# Editing a nanobody against a bacterial HepT-like protein

The surface this nanobody covers is a patch of helices and adjoining loops, mixing charged and hydrophobic side chains, on a bacterial HepT-like domain-containing protein. All structures and binding changes here are computed, and none is measured in the lab.

Target: MRVLGSILHDFYTCIENIFRKIAINIDDELPSDPTWHSILLNRMSLNIANIRKNVINEDLKEILYDYLRFRHIFRNVYGFKLNWDKMGHLVKSIESTHKTTNKQITEFLEFLEKMQ

Starting nanobody: QVQLQESGGGLVQAGGSLRLSCAASGNNFSRYNFGWYRQAPGKERELVASIFVGDLTVYADSVKGRFTISRDNAKNTVYLQMNSLKPEDTAVYYCAANDRGIIPDNVLSPAGYAYWGQGTQVTVSS

This is the structural model for those sequences.
């Protein structure tokens, strides 16, 4: 239970760190709003005019919101109980989500290299 | 956007049960996360239970095993089944909602919800 929560937490954190580097190095901007985690994720699905194409598609963004939401619940569950039976879909889909995320990020980076 | 209306509150003896309903109007009910919060006189509004898209649920320790949150997407309604009620459950109960794509640092705080109902009074007599 605790181990699965930590794995899900770290999974999203690793992805988010990549998105942060894209925002800093390409977008030249990192969100500062209190909801910056969700703003950052949403930004990765957007075409930003004169800057870059989307990093991930809308379907992947929607999947990743579930992992992001879980991470923030997990960080704040002191004094609360989670229904662990409902976490099964996140655990079952983590490998396919990781594969899809790596594929889309890699395709984005390859596209940027071809523009040189 | 969504509008929320609570119902089902009232006066009940300790050990009794109540079922609160939160009727949601507006579009995209299935894309919202919902929560029940309560506020006793002189206290801050506190989380009772939340239900997130995908039916992940969170309960305050004080209500675990006694309260059950659920949603019916066909009826655009969220429920709070409250069993084994205690006098300390006396409060105004609020339904709250936010779009699944809005994720603040503390998703369990009232600040994590943009839409609120007017509240329904629950009074538990000893």
């Amino acid at each position: 239970m605790r181990v699965l929560g930590s794995i899900l937490h770290d999974f999203y954190t690793c992805i988010e760190n990549i998105f942060r580097k894209i925002a800093i190095n390409i977008d030249d901007e990192l969100p500062s709003d209190p909801t910056w985690h969700s703003i950052l994720l949403n930004r990765m699905s957007l075409n930003i005019a004169n800057i870059r194409k989307n990093v991930i598609n809308e379907d992947l963004k929607e999947i990743l919101y579930d992992y992001l939401r879980f991470r923030h619940i997990f960080r704040n569950v002191y004094g609360f109980k989670l229904n662990w039976d409902k976490m099964g879909h996140l655990v079952k889909s983590i490998e396919s989500t990781h594969k899809t995320t790596n594929k889309q990020i890699t395709e984005f980076l390859e596209f940027l290299e071809k523009m040189q | 956007q969504v509008q929320l209306q609570e119902s089902g509150g009232g006066l009940v003896q300790a050990g009794g049960s109540l079922r609160l309903s939160c009727a949601a109007s507006g579009n995209n009910f299935s894309r919202y996360n919902f929560g029940w919060y309560r506020q006793a006189p002189g206290k801050e509004r506190e989380l009772v239970a939340s239900i997130f898209v995908g039916d992940l649920t969170v309960y305050a320790d004080s209500v675990k095993g006694r309260f059950t949150i659920s949603r019916d997407n066909a009826k655009n309604t969220v429920y709070l089944q409250m069993n084994s009620l205690k006098p300390e459950d006396t409060a105004v109960y609020y339904c709250a909602a936010n779009d699944r794509g809005i994720i603040p640092d503390n998703v369990l705080s009232p600040a994590g919800y943009a839409y609120w109902g007017q509240g329904t009074q629950v009074t538990v007599s000893s």

Numbering runs sequentially along each chain, without an antibody scheme. Each round edits the working design, the best nanobody so far, and is compared with it.

## Round 1: G101T

Is G101T expected to raise or lower affinity?

It is expected to lower it, and the edit is dropped. Gly101 in CDR3 only grazes the target's Ser38, Tyr65 and Arg69. The threonine variant has no reliable modelled placement, so the cause is unclear.

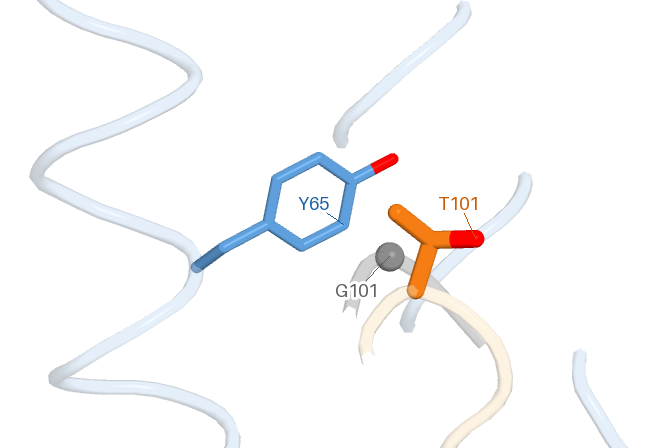
G101T beside target Tyr65, with the old side chain gray, the new one orange and target residues blue. Only one of the repeated predictions is pictured each time, with dashes for its possible hydrogen bonds; the description keeps to bonds found in a majority of the models.

## Round 2: Y59N

If only variants predicted to bind better are worth making, does Y59N qualify?

It qualifies and joins the working design. Either residue at this CDR2 position hydrogen-bonds to the target's Lys81, backbone to backbone, which needs no aromatic ring. The gain may come from neighbours settling: binder Leu56 now packs against target Lys86, and binder Asp61 against target Phe80.

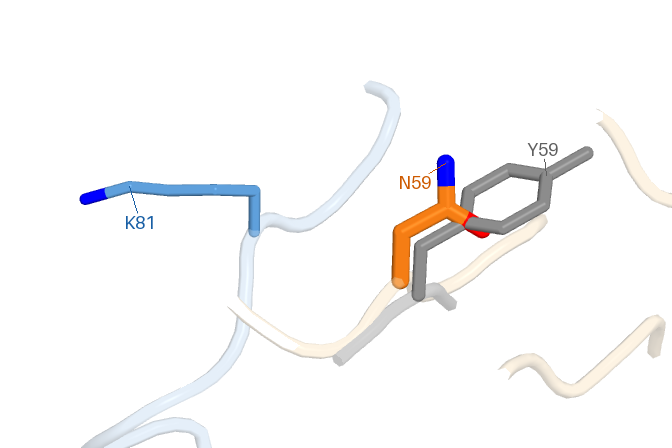
Y59N beside target Lys81.

## Round 3: F52Y

Which is predicted to bind more tightly, the F52Y variant or the working design?

The working design, by far. Phe52 in CDR2 rests against the target's Arg69 and Ile73. With tyrosine the model cannot place the binder confidently, perhaps because the added hydroxyl lacks room or a polar partner.

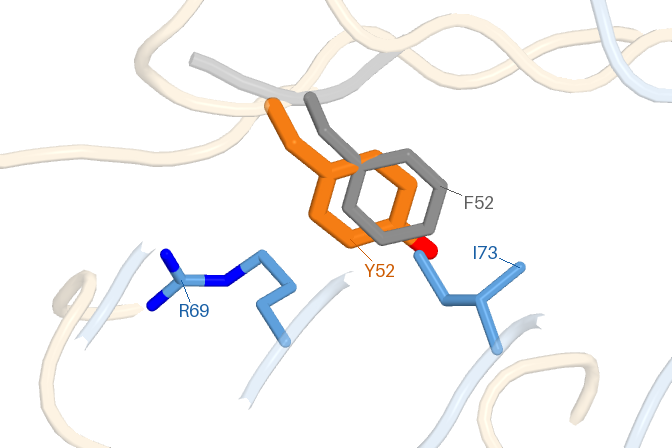
F52Y with target Arg69 and Ile73.

## Round 4: R100K

True or false: R100K weakens predicted binding.

True, so arginine stays. Arg100 in CDR3 forms a salt bridge with the target's Glu62 and a backbone hydrogen bond with its Arg69. Lysine keeps the charge but yields no trustworthy complex, suggesting that arginine's reach or broad guanidinium group matters.

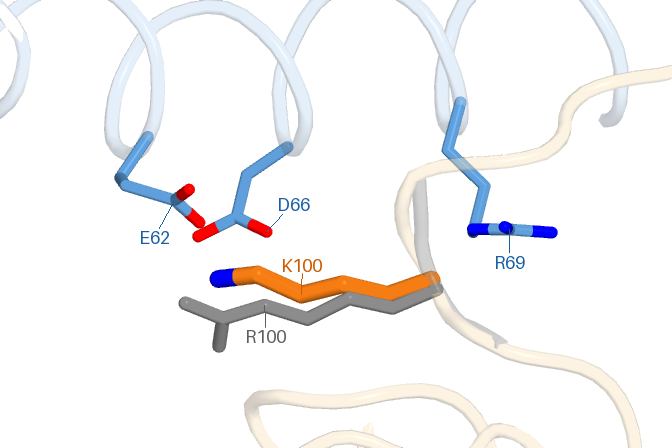
R100K with target Glu62, Asp66 and Arg69.

## Round 5: D55Q

Does D55Q cost any predicted binding?

Yes, and it is set aside. Asp55 in CDR2 only brushes the target's Lys86, and the glutamine variant's placement is uncertain. So light a contact does not explain the loss.

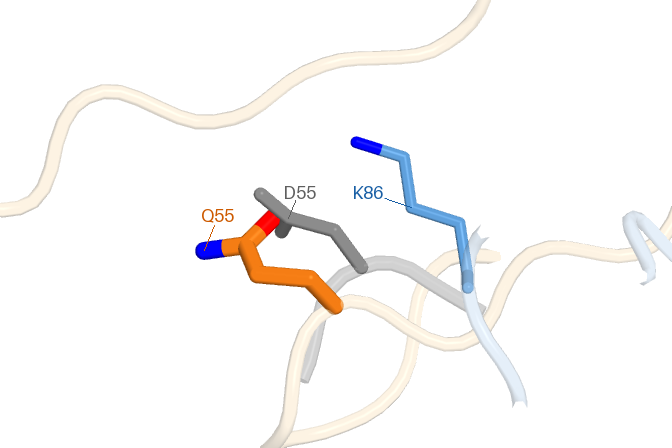
D55Q near target Lys86.

## Round 6: V58A and L108I

Could you say whether V58A with L108I is predicted to favour binding?

The pair is strongly unfavourable and is discarded. Val58 in CDR2 and Leu108 in CDR3 both lean on the target's Phe80, and Leu108 also meets its Asn76. Shrinking one and rebranching the other may spoil this packing, but no dependable complex emerges, and neither edit can be blamed individually.

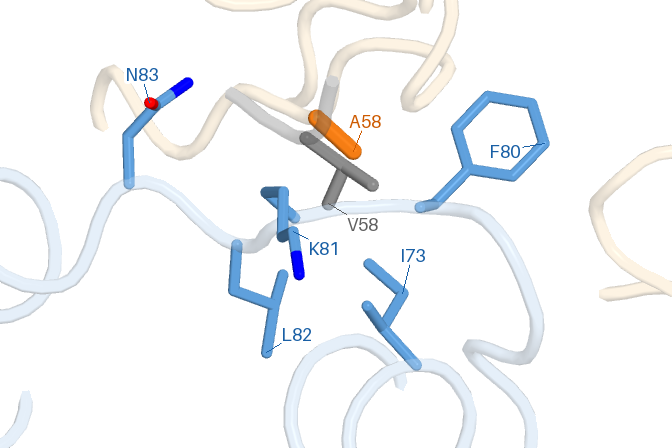
V58A with target Ile73, Phe80, Lys81, Leu82 and Asn83.

## Round 7: I103Q

Should I103Q be expected to enhance or reduce affinity?

To reduce it sharply, so isoleucine remains. Ile103 in CDR3 nestles among the target's Ser38, Tyr65, Leu68, Arg69 and His72. Glutamine leaves the docking unresolved, plausibly because a polar amide is costly to bury there.

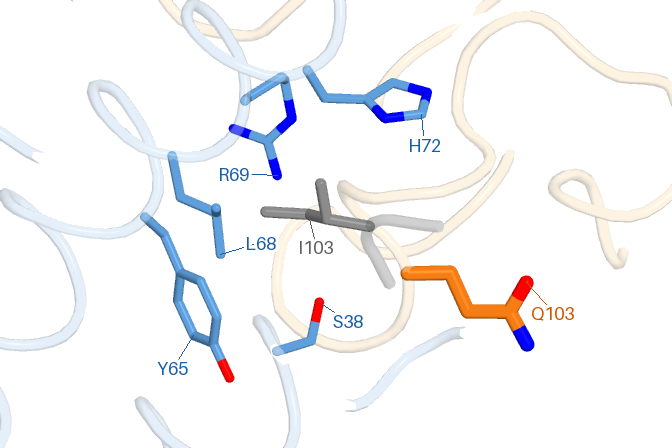
I103Q among target Ser38, Tyr65, Leu68, Arg69 and His72.

## Round 8: R31Q

With a budget only for predicted improvements, does R31Q make the cut?

It does not, because predicted binding falls. Arg31 in CDR1 forms a salt bridge with the target's Glu62. Neutral glutamine cannot supply that charge, a likely reason for the loss, though its complex is too uncertain to inspect.

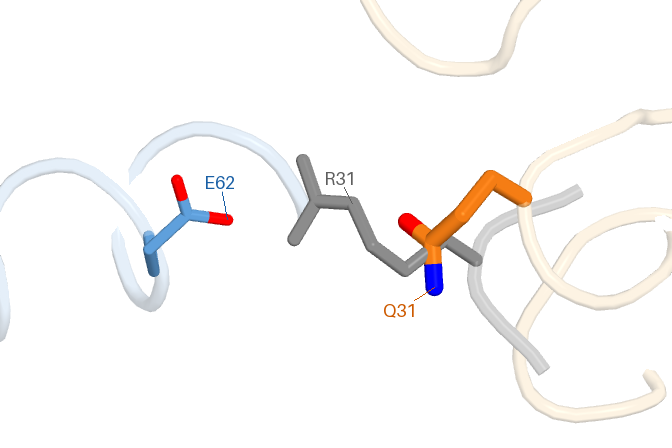
R31Q near target Glu62.

## Round 9: D105E

Between the D105E variant and the working design, which is modelled as the tighter binder?

The variant, which becomes the working design. Asp105 in CDR3 hydrogen-bonds to the target's His37 and makes backbone hydrogen bonds with its His72 and Asn76. Glutamate keeps these and adds a salt bridge to target Arg75, probably because the extra methylene brings its carboxylate within reach.

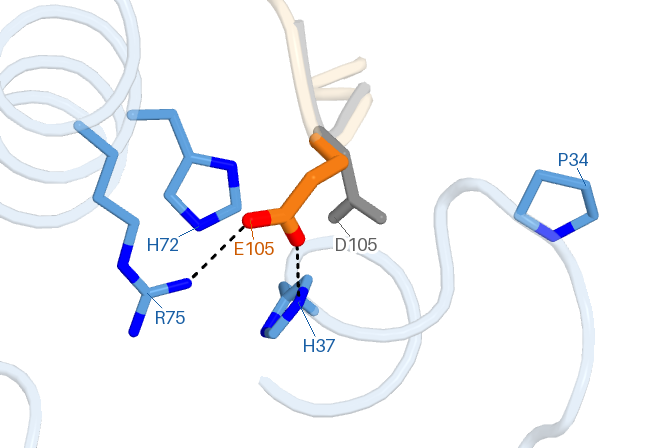
D105E with target Pro34, His37, His72 and Arg75.

## Round 10: D55Y

True or false: D55Y makes the nanobody a weaker binder in the model.

False. Predicted binding hardly shifts, and the working design stands. Tyrosine, like aspartate, only skims the target's Lys86, while a new backbone hydrogen bond between binder Ile102 and target Arg69 brings no net gain. Lost charge alone therefore seems a poor explanation for round 5.

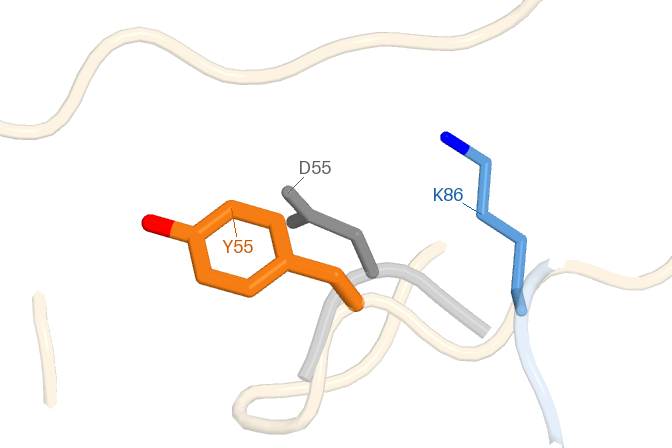
D55Y near target Lys86.

## Round 11: L108F

Is any predicted binding lost with L108F?

Yes, a great deal, so leucine is retained. Leu108 fits against the target's Asn76 and Phe80, whereas the phenylalanine variant finds no convincing placement. Both are hydrophobic, which suggests that shape matters here.

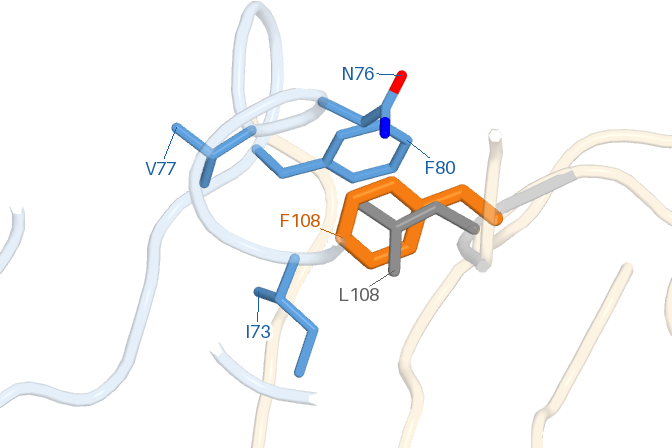
L108F with target Ile73, Asn76, Val77 and Phe80.

## Round 12: G101T

Is G101T a favourable change for predicted binding in the present working design?

Yes, and it is kept. Threonine preserves the backbone hydrogen bond that Gly101 now makes with target Ser38 and adds packing on target Tyr65. Binder Ile103 gives up its own Tyr65 contact, and binder Pro104 loses a backbone hydrogen bond to target His72. Since round 1 the design has acquired Y59N and D105E, which may position the loop to accept threonine.

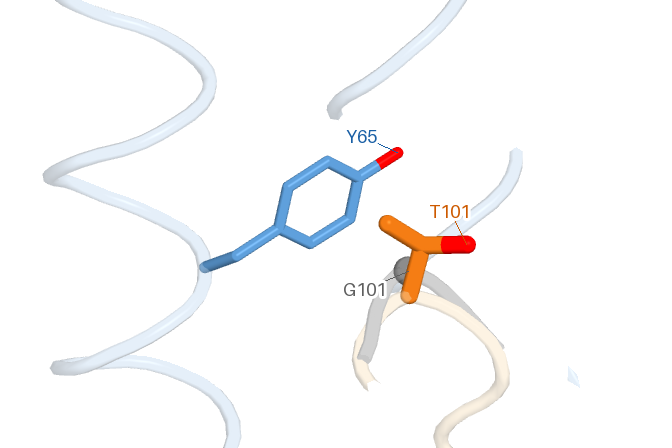
G101T beside target Tyr65.

## Round 13: D55G and V58P

Are D55G and V58P together expected to raise or lower affinity?

To raise it, and both carry forward. Where Asp55 only grazed target Lys86, Gly55 makes a backbone hydrogen bond with target Asn83. Pro58 keeps valine's packing on target Phe80 and Leu82.

Binder Thr57 trades its backbone-to-backbone bond with Asn83 for two other hydrogen bonds to that residue, and Pro104 regains its bond to target His72. Flexible glycine and rigid proline may reshape CDR2, but their contributions cannot be separated.

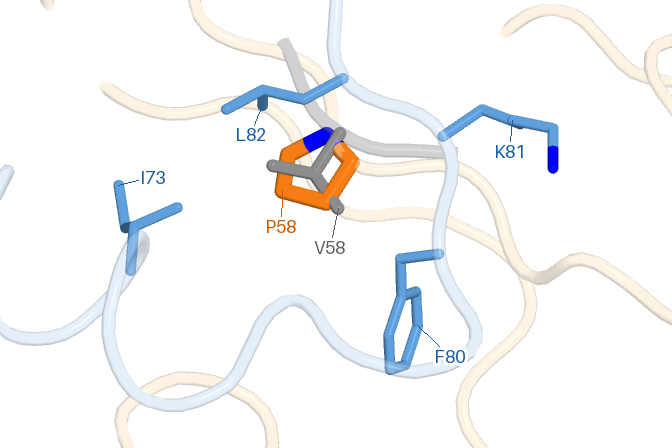
V58P with target Ile73, Phe80, Lys81 and Leu82.

## Round 14: F52Y

If a variant must improve predicted binding to earn a place, does F52Y earn one now?

No, predicted binding drops steeply. Phe52 still packs on the target's Arg69 and Ile73, and tyrosine again gives no credible complex. The hydroxyl appears unwelcome in both backgrounds.

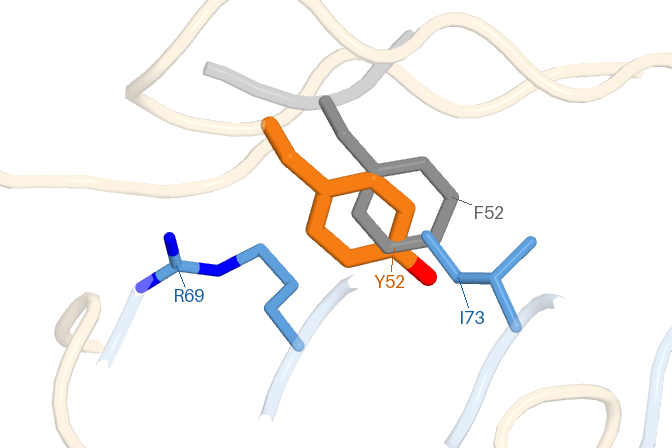
F52Y with target Arg69 and Ile73.

## Round 15: T57H

Which should hold the target more tightly in the model, the T57H variant or the working design?

The working design, by a wide margin. Thr57 in CDR2 hydrogen-bonds to the target's Asn83 through both backbone and side chain. Histidine leaves the binder's position in doubt, probably because its bulky ring cannot reproduce the small hydroxyl's geometry.

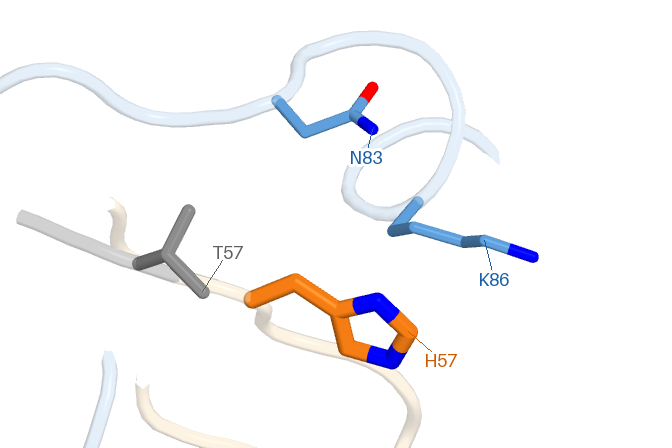
T57H with target Asn83 and Lys86.

## Round 16: G55A and N59F

True or false: G55A with N59F weakens predicted binding.

True, greatly, and neither is kept. Ala55 packs on target Lys86 in place of glycine's bond to target Asn83. Phe59 retains the backbone bond to target Lys81, which binder Asp61 now also packs against. However, binder Thr57 loses its bonds to Asn83 and Pro58 leaves target Phe80. CDR2 seems to shift, though either edit could be responsible.

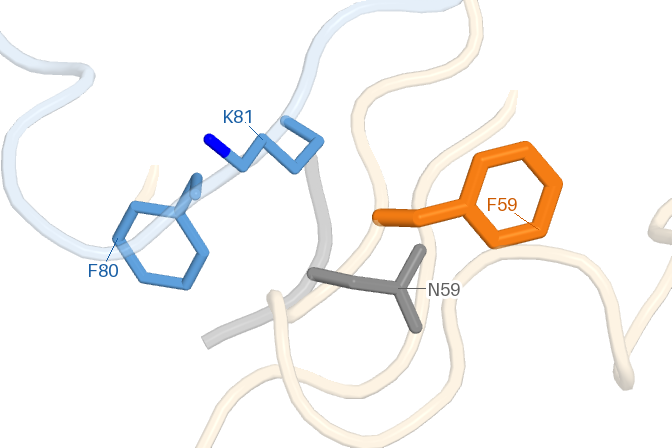
N59F with target Phe80 and Lys81.

## Round 17: G54Y

Does G54Y carry a cost in predicted binding?

Yes, a large one, so glycine stays. Gly54 in CDR2 has only a glancing contact with the target's Lys86, and the tyrosine variant cannot be placed reliably. The loop may need glycine's flexibility or lack space for a ring.

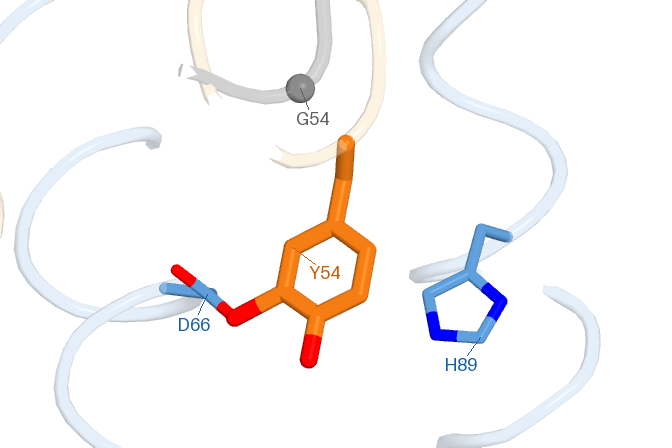
G54Y near target Asp66 and His89.

## Round 18: N33D

Could you say whether N33D is predicted to be favourable for binding?

It is favourable and is adopted. Asn33 in CDR1 hardly reaches the target's Arg69, whereas aspartate, similar in size but negative, forms a salt bridge with it. That pairing probably drives the gain. Binder Val53 also adds a backbone hydrogen bond to Arg69, and Ile103 gains packing on target Ser38.

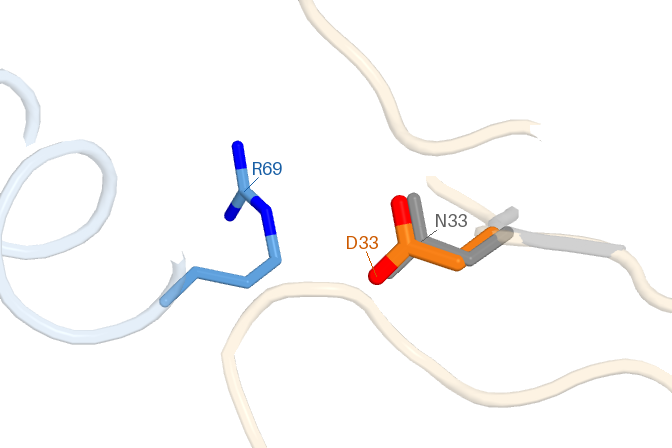
N33D beside target Arg69.

## What this target wants

The best design carries N33D, D55G, V58P, Y59N, G101T and D105E. Its modelled interface is confident, and it is predicted to bind far better than the starting nanobody.

Final nanobody: QVQLQESGGGLVQAGGSLRLSCAASGNNFSRYDFGWYRQAPGKERELVASIFVGGLTPNADSVKGRFTISRDNAKNTVYLQMNSLKPEDTAVYYCAANDRTIIPENVLSPAGYAYWGQGTQVTVSS

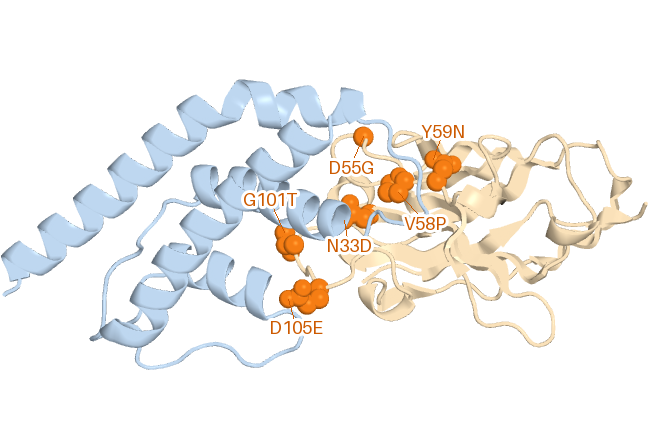
The final complex, with the target pale blue, the binder pale orange and side chains that differ from the start as orange spheres.

The predictions favor complementary charges with suitable reach: binder Asp33 for target Arg69, Glu105 for target Arg75, and Arg100 for target Glu62 and Asp66. They also favor closely fitted hydrophobic side chains: binder Phe52 on target Arg69 and Ile73, Ile103 between target Ser38, Leu68, Arg69 and His72, and Leu108 and Pro58 on target Phe80. In CDR2, they prefer Gly55 (tested together with Pro58) and Thr57 bonded to target Asn83, with Asn59 bonded to target Lys81. Binder Thr101 suits target Tyr65, but helps only in the later background.

The predictions argue against a hydroxyl on binder Phe52, glutamine at 103, lysine at 100, and rings at 54, 57 or 108. They also prefer Arg31 to glutamine, although its salt bridge is absent from the final model.